Client: How does a small binder cover a mostly greasy helical surface with acids at one end and tryptophans and an arginine at the other? That is the problem on this Roadblock/LAMTOR2 domain-containing protein from a Nitrososphaerota archaeon.

The target: MPQTSDRKLQRKSLKKLIDELFGIDPRIRFIAVYHGQYIIAGGMRPDIESHDPDDEARDIDLQLEKIGEILRTWQRWFGKLYAFTLRYERVNLVFQPLGGERFLVMSTEPQLDPSGVMMKVEAHSSYRTLTEEIP

The starting 69-residue minibinder: NNDDDYAGLRFASRRDRIIYELLMIQRALYRSQIAFLQQFGNDEEDRRLLAKLQAQLAEVEAEMERVVQ

Predicted starting complex, target first:
Amino acid sequence: MPQTSDRKLQRKSLKKLIDELFGIDPRIRFIAVYHGQYIIAGGMRPDIESHDPDDEARDIDLQLEKIGEILRTWQRWFGKLYAFTLRYERVNLVFQPLGGERFLVMSTEPQLDPSGVMMKVEAHSSYRTLTEEIP
Amino acid sequence: NNDDDYAGLRFASRRDRIIYELLMIQRALYRSQIAFLQQFGNDEEDRRLLAKLQAQLAEVEAEMERVVQ
Repeated sequence: MPQTSDRKLQRKSLKKLIDELFGIDPRIRFIAVYHGQYIIAGGMRPDIESHDPDDEARDIDLQLEKIGEILRTWQRWFGKLYAFTLRYERVNLVFQPLGGERFLVMSTEPQLDPSGVMMKVEAHSSYRTLTEEIP
Repeated sequence: NNDDDYAGLRFASRRDRIIYELLMIQRALYRSQIAFLQQFGNDEEDRRLLAKLQAQLAEVEAEMERVVQ
């Protein structure tokens, strides 16, 4: 019973977090939470139509996770990695570790400042729940 | 389609070109961290990490070759 209730609460918190993250700015296009290689919540913003399949985005997102893995080896000198972003001409990509095998990927229109969005994710009450998974 | 090409390389799709560019970032990060450990690392933990990073760099380089047509 506790495991089933805990999993339902986690999924409710993931959905709530994603809904609140989309509410930050209409220029956010995509938010997904991963566990390992699988999306466990999110995708394209519900109110826009996507021409790209979600599984093609997954291959790109897993490369971002590899970049995050490499960057975390510097934590010994710089402290915890909170997030990184790649700013392209037509899109910003945001990667944020959530602890254990979980991470968040977000994409935004290029005009949106991703630093503010990353700080709002870190301040969100459900963020602590997402980051309490033990490795 | 010229959008699929990059730096004289050919790719099957725009997606594959983006993957290659992300692998280039990984390669650069591994090379930077390896160089840092070679210069400043001095204990057994550093030597083990260095060997791990060198193996991971080789995997990235192999994947870069597989993505190119």

Consultant: Every structure and effect here is predicted, and none is measured. The binder's first helix lies along the site, from Arg15 beside the target's Asp59 to Phe36 and Leu37 against its Trp77. The second helix adds a salt bridge from Asp46 to target Arg76. This is our initial working design.

Client: In the first round, is I18A/Y30F predicted to bring about stronger binding?

Consultant: No, predicted binding weakens. Binder Ile18 normally touches target Ile60, and Tyr30 touches target Ile70. The variant cannot be placed reliably, so I can't tell whether the smaller side chain or the missing hydroxyl is responsible.

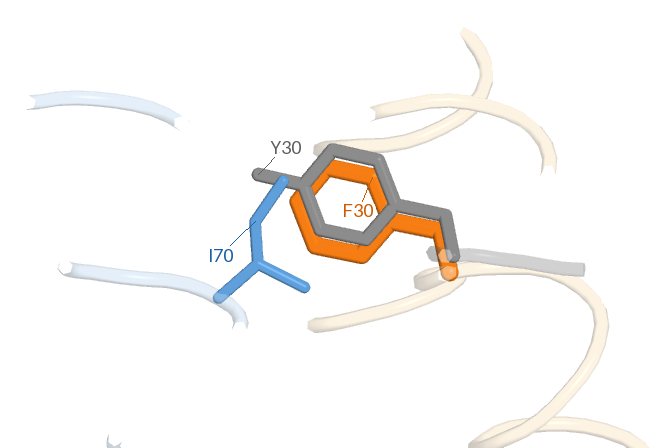
Y30F beside target Ile70, with the old side chain gray, the new one orange and the target's residues blue. Only one of the repeated predictions is pictured each time, with dashes for its possible hydrogen bonds; the text follows the consensus of the predictions, so the two can differ.

Client: Does S32G/Q33L give better predicted affinity?

Consultant: No, about equal in the model, so the working design stands. Leu33 trades glutamine's hydrogen bonds for packing against target Thr73, Trp74 and Trp77, while Gly32 loses serine's faint contact with that Trp74.

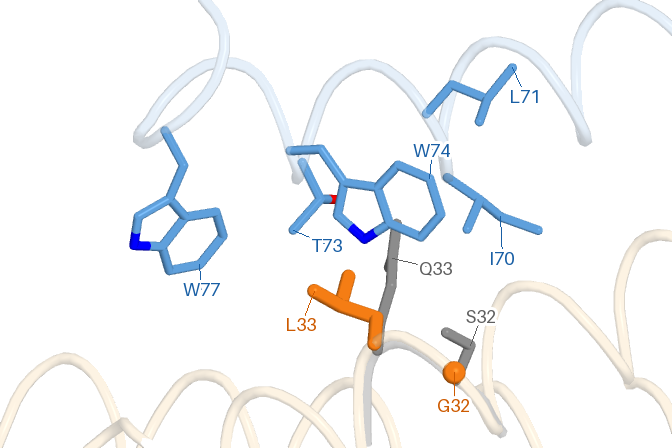
S32G/Q33L near target Ile70, Thr73, Trp74 and Trp77.

Client: Would Q33L alone be a step backward?

Consultant: No, a predicted step forward, and it is kept. Binder Gln33 hydrogen-bonds to target Thr73 and the Ile70 backbone; leucine instead rests against Thr73 and Trp74. This patch seems to prefer a nonpolar partner. Gly32 apparently cancels the gain, perhaps because glycine destabilizes helices.

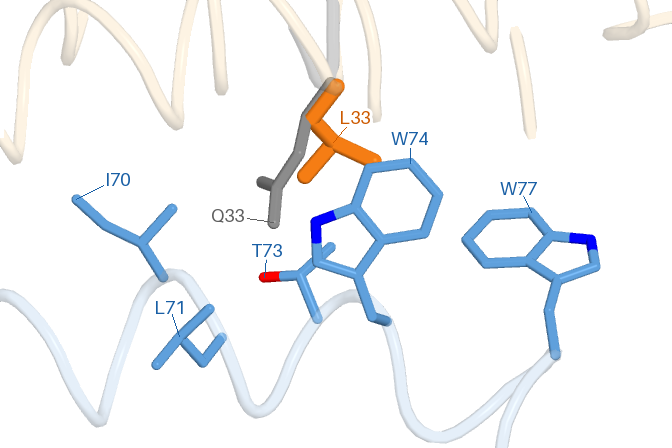
Q33L near target Ile70, Thr73, Trp74 and Trp77.

Client: Is Q26M expected to strengthen binding over the working design?

Consultant: No, computed binding weakens greatly. Binder Gln26 hydrogen-bonds to target Gln63 while lying against Ile67 and Ile70. Methionine lacks the amide for that bond, a plausible cause, though no dependable complex emerges to confirm it.

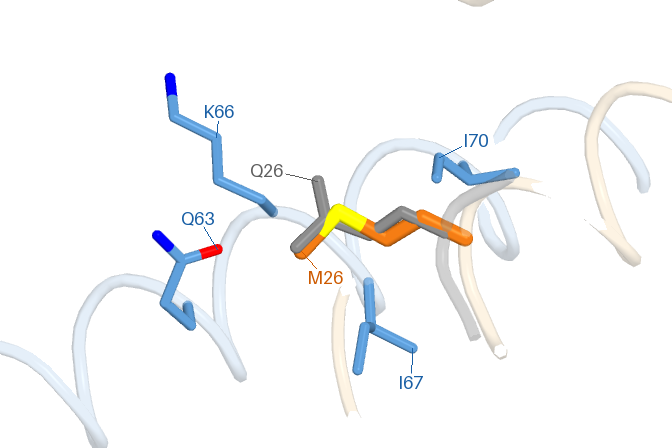
Q26M among target Gln63, Lys66, Ile67 and Ile70.

Client: Does L22Y/Y30F improve the modelled affinity?

Consultant: No, modelled affinity is far poorer. Binder Leu22 fits against target Ile60 and Gln63, where tyrosine may be too bulky. The variant's placement is uncertain, however, and the ring facing target Ile70 changes too.

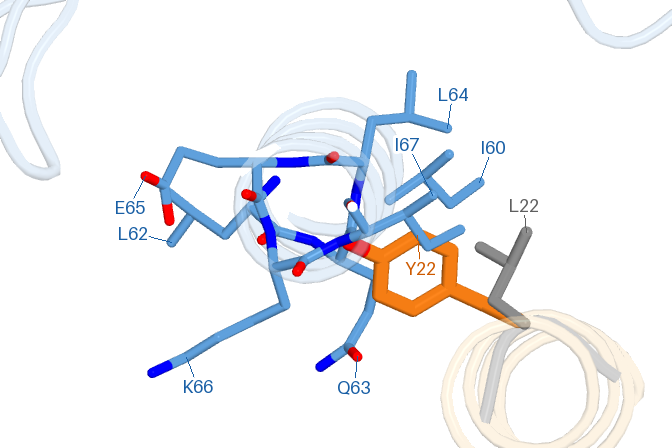
L22Y, laid onto the earlier design's pose, near target Ile60, Gln63, Leu64 and Ile67.

Client: Would R15Y set the binder back?

Consultant: No, the prediction is more like standing still, so Arg15 stays. Tyrosine still touches target Glu56 and Asp59, with a hydrogen bond replacing the salt bridge to Asp59. Binder Ile19 loses its contacts with target Asp59 and Gln63.

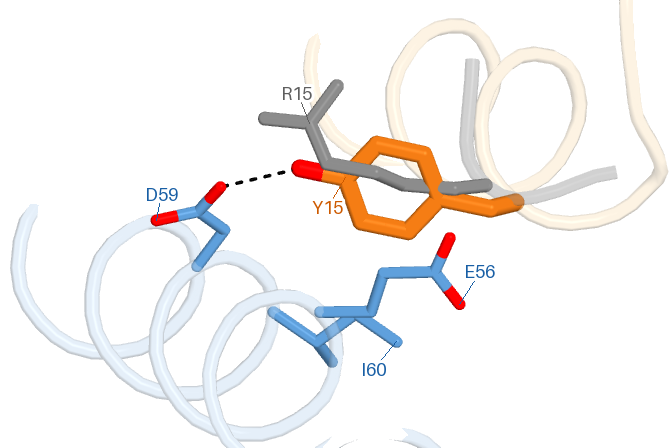
R15Y beside target Glu56, Asp59 and Ile60.

Client: Does R15K/S32Q bring stronger predicted binding?

Consultant: Yes, stronger binding is predicted, and both mutations carry forward. Lys15 preserves the salt bridge to target Asp59, Gln32 settles against target Trp74, which serine only grazes, and binder Leu22 gains contact with target Ile67. This round alone cannot divide the credit.

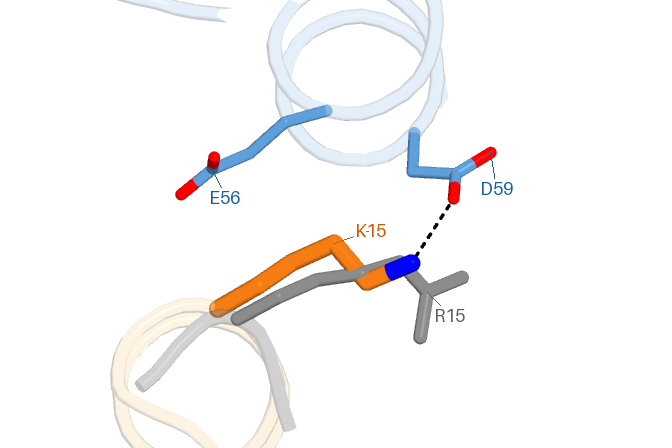
R15K beside target Glu56 and Asp59.

Client: Does I25R give better computed affinity?

Consultant: No, computed affinity is much poorer, with no trustworthy bound arrangement. Binder Ile25 sits against target Ile67 and the strand residue Leu86. Burying a charge in such oily surroundings is probably costly.

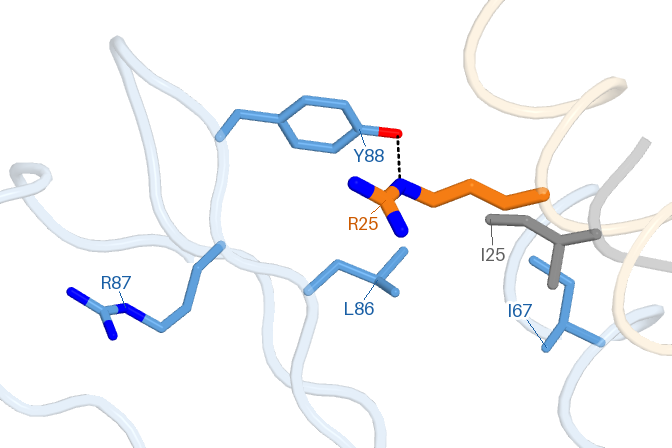
I25R near target Ile67, Leu86, Arg87 and Tyr88.

Client: Would L22W be a step backward?

Consultant: Yes, predicted binding worsens sharply. Tryptophan keeps leucine's contacts with target Gln63 and Ile67 and adds Leu64 and Leu86. But binder Lys15, Ile18 and Ile19 lose packing against target Glu56, Ile60 and Asp59, respectively. The big ring seems to pry that end of the helix away.

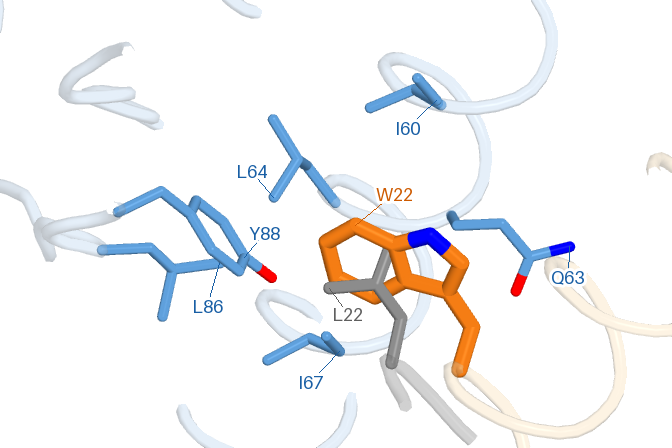
L22W among target Ile60, Gln63, Leu64, Ile67 and Leu86.

Client: Is stronger binding expected from Q32W?

Consultant: No, it is expected to weaken. Both side chains lie against target Trp74, so the contacts don't explain the loss.

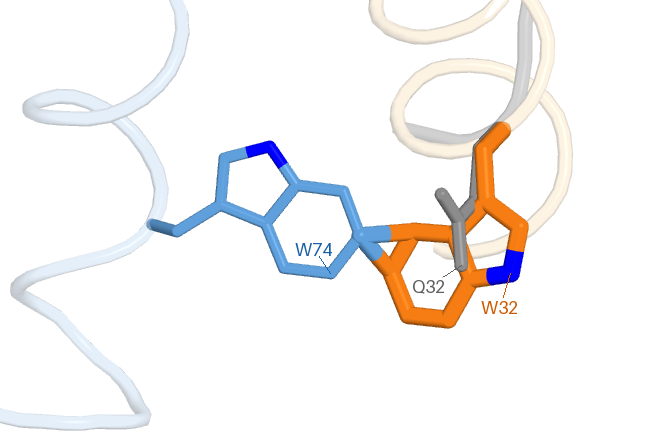
Q32W beside target Trp74.

Client: Does I25V/Y30V offer better predicted affinity?

Consultant: No, poorer affinity is predicted. Val25 still reaches target Ile67 but no longer Leu86, while Val30 retains contact with target Ile70. Shorter reach may matter, as may valine's weak preference for helices; neither mutation is isolated.

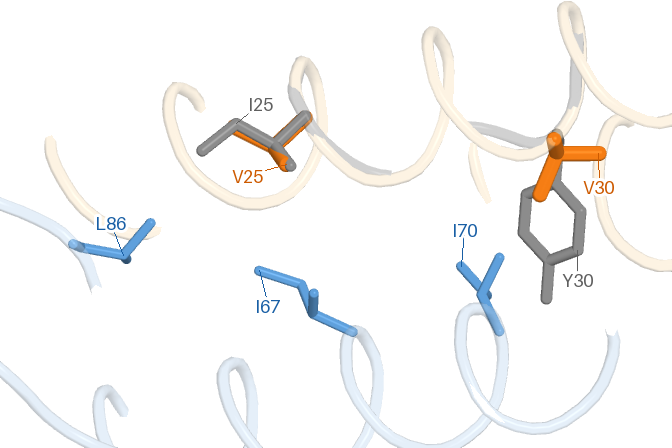
I25V/Y30V with target Ile67, Ile70 and Leu86.

Client: Would L33Y/D46N lose ground?

Consultant: Yes, modelled binding is far worse. Tyr33 keeps leucine's contacts with target Thr73 and Trp74 and adds a hydrogen bond to the Thr73 backbone. Asn46, though, forfeits the salt bridge to target Arg76, and binder Arg14 comes close to target Arg90, a like charge. Either mutation could be responsible.

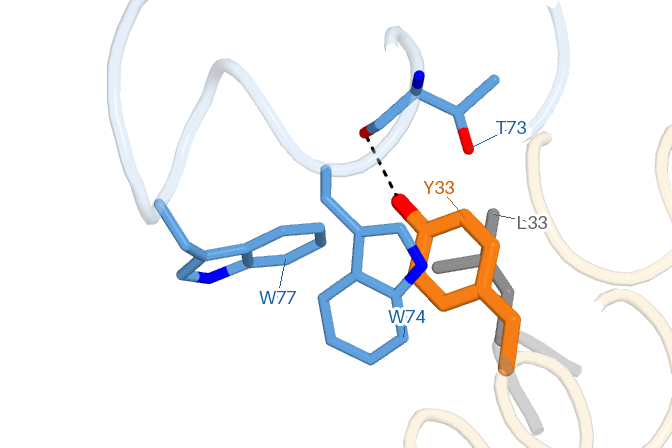
L33Y near target Thr73, Trp74 and Trp77.

Client: Does L23K strengthen the computed binding?

Consultant: Yes, computed binding is stronger, and Lys23 joins the working design. Leucine hardly reaches target Gln63, whereas lysine lies along it and donates a hydrogen bond. Binder Gln26 also gains a bond to that residue's backbone. This polar network probably helps, although packing around binder Lys15, Ile19 and Leu22 shifts too.

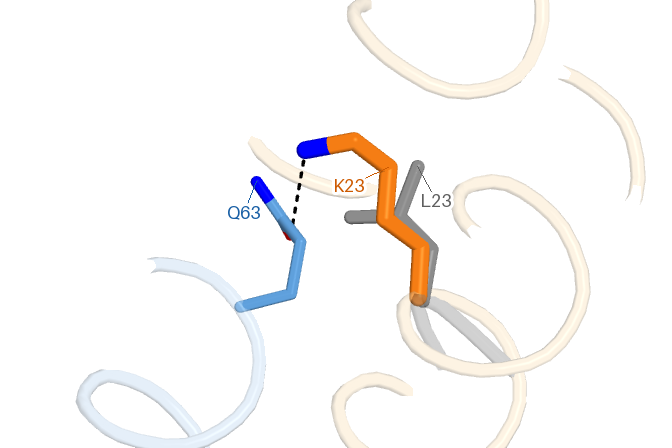
L23K beside target Gln63.

Client: Is affinity predicted to be better with K23R/Q26S?

Consultant: No, it is predicted to be far poorer. Both positions lose their hydrogen bonds to target Gln63, and the short serine only skims target Ile67 and Ile70. That supports the network's importance without separating the mutations.

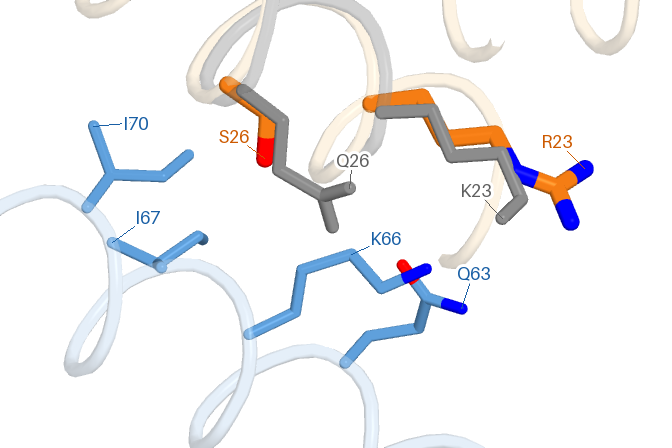
K23R/Q26S with target Gln63, Lys66, Ile67 and Ile70.

Client: Would I18W/D46L be a step backward?

Consultant: Yes, a large one in the prediction, which finds no convincing way to seat the binder. Tryptophan may crowd target Ile60, where Ile18 fits, and leucine cannot reproduce Asp46's salt bridge to target Arg76.

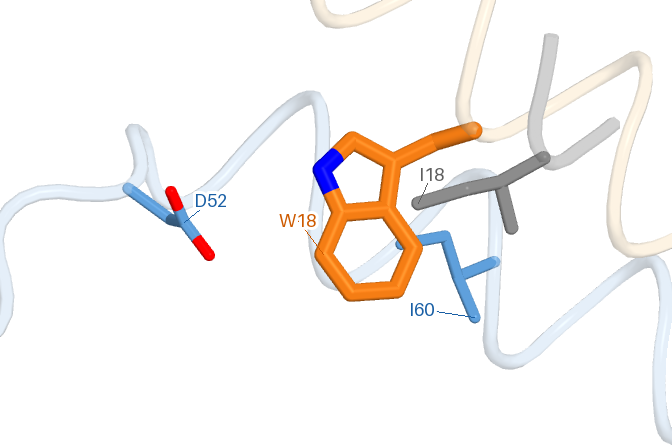
I18W near target Asp52 and Ile60.

Client: Does L33I/V67L bring stronger modelled binding?

Consultant: Yes, modelled binding strengthens, and both are kept. Ile33 holds onto target Trp74 but drops Thr73, while binder position 67, in the second helix, has no lasting target contact either way. Binder Leu29 and Gln32 pick up contacts with target Ile70 and Trp74, as binder Lys15 and Leu22 lose some packing. The helix may be settling differently, through either mutation.

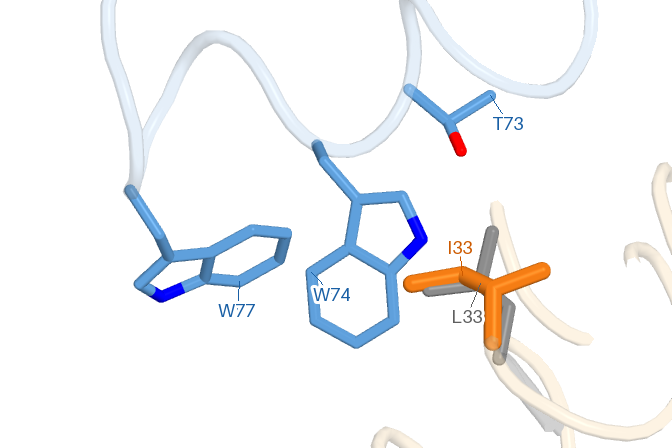
L33I near target Thr73, Trp74 and Trp77.

Client: Does F36L give better expected affinity?

Consultant: No, expected affinity falls steeply, and the binder's position becomes uncertain. Binder Phe36 nestles against target Trp74 and Trp77; leucine presumably cannot replace its broad aromatic surface.

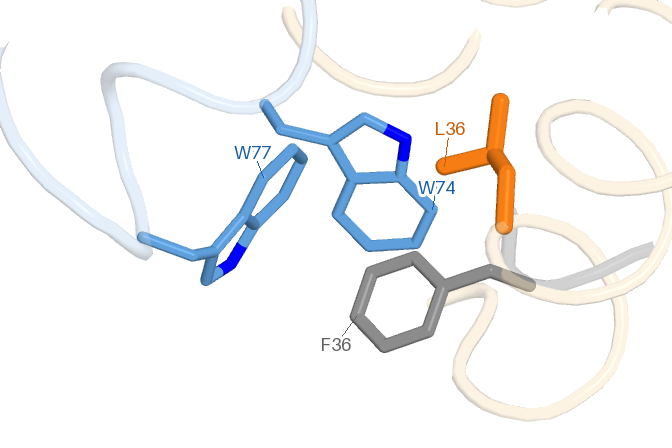
F36L, laid onto the earlier design's pose, beside target Trp74 and Trp77.

Client: Would E45Y be a setback?

Consultant: No, predicted binding stands about still, so it isn't adopted. Tyrosine leans on target Arg76, which glutamate only brushes, and binder Asp43 gains a salt bridge to that arginine. Binder Gln26 gains contact with target Ile67, but Leu29 loses target Ile70, so the changes may offset one another.

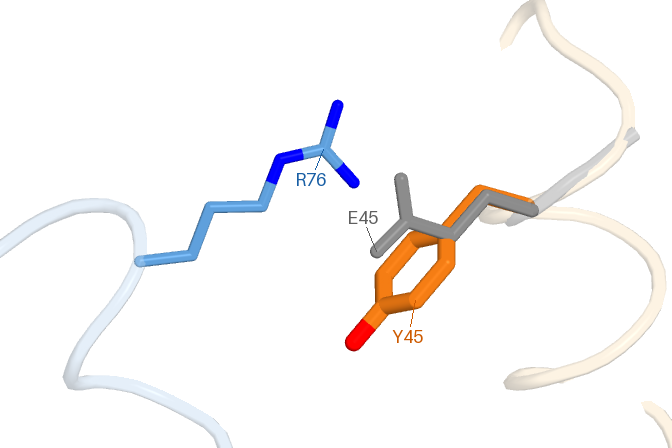
E45Y beside target Arg76.

Client: Does K15R bring about stronger predicted binding?

Consultant: No, predicted binding roughly matches the working design, which keeps lysine. Both side chains touch target Glu56 and form a salt bridge with Asp59. Their near equivalence suggests that S32Q supplies the gain in R15K/S32Q, though the surrounding sequence now differs.

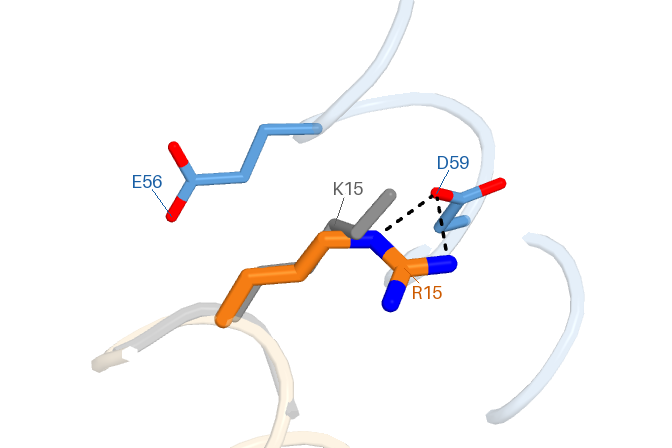
K15R beside target Glu56 and Asp59.

Client: Which design comes out best overall?

Consultant: The one carrying R15K/L23K/S32Q/Q33I/V67L. It is predicted to bind far better than the start, with a confidently modelled interface.

Its sequence: NNDDDYAGLRFASRKDRIIYELKMIQRALYRQIIAFLQQFGNDEEDRRLLAKLQAQLAEVEAEMERLVQ

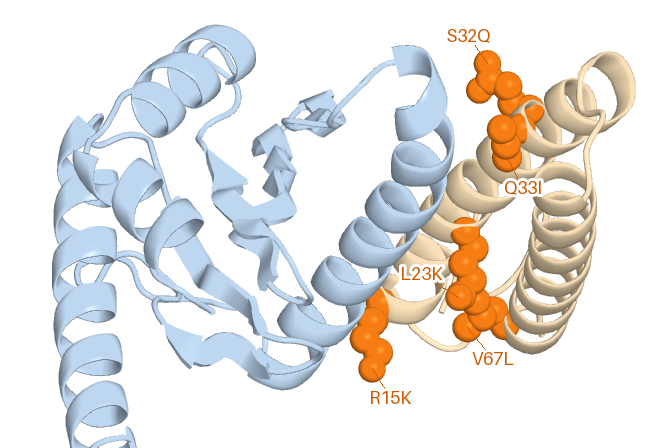
The final complex, with the target pale blue, the binder pale orange and the side chains that differ from the start as orange spheres.

Client: So what does this target want from a binder?

Consultant: The predictions favor a helix with a closely fitted nonpolar face: Ile18 against target Ile60, leucine at 22, Ile25 spanning target Ile67 and Leu86, and Leu29 and Tyr30 around target Ile70. At the target's tryptophans, they favor glutamine at 32, leucine or isoleucine at 33, and phenylalanine at 36.

They also favor polar anchors: binder Lys23 and Gln26 hydrogen-bonded to target Gln63, and a partner for target Asp59 at 15, where lysine, arginine and tyrosine all serve. Binder Asp46 opposite target Arg76 looks worth keeping, though it is only ever changed alongside another position.

They argue against large rings at 22, arginine at 25, losing the amide at 26, glycine or tryptophan at 32, and giving up the ring at 36. Paired mutations also cast doubt on resizing Ile18 or shortening Ile25. Extra contacts at one position are no guarantee of better predicted binding, especially when neighbouring residues lose theirs.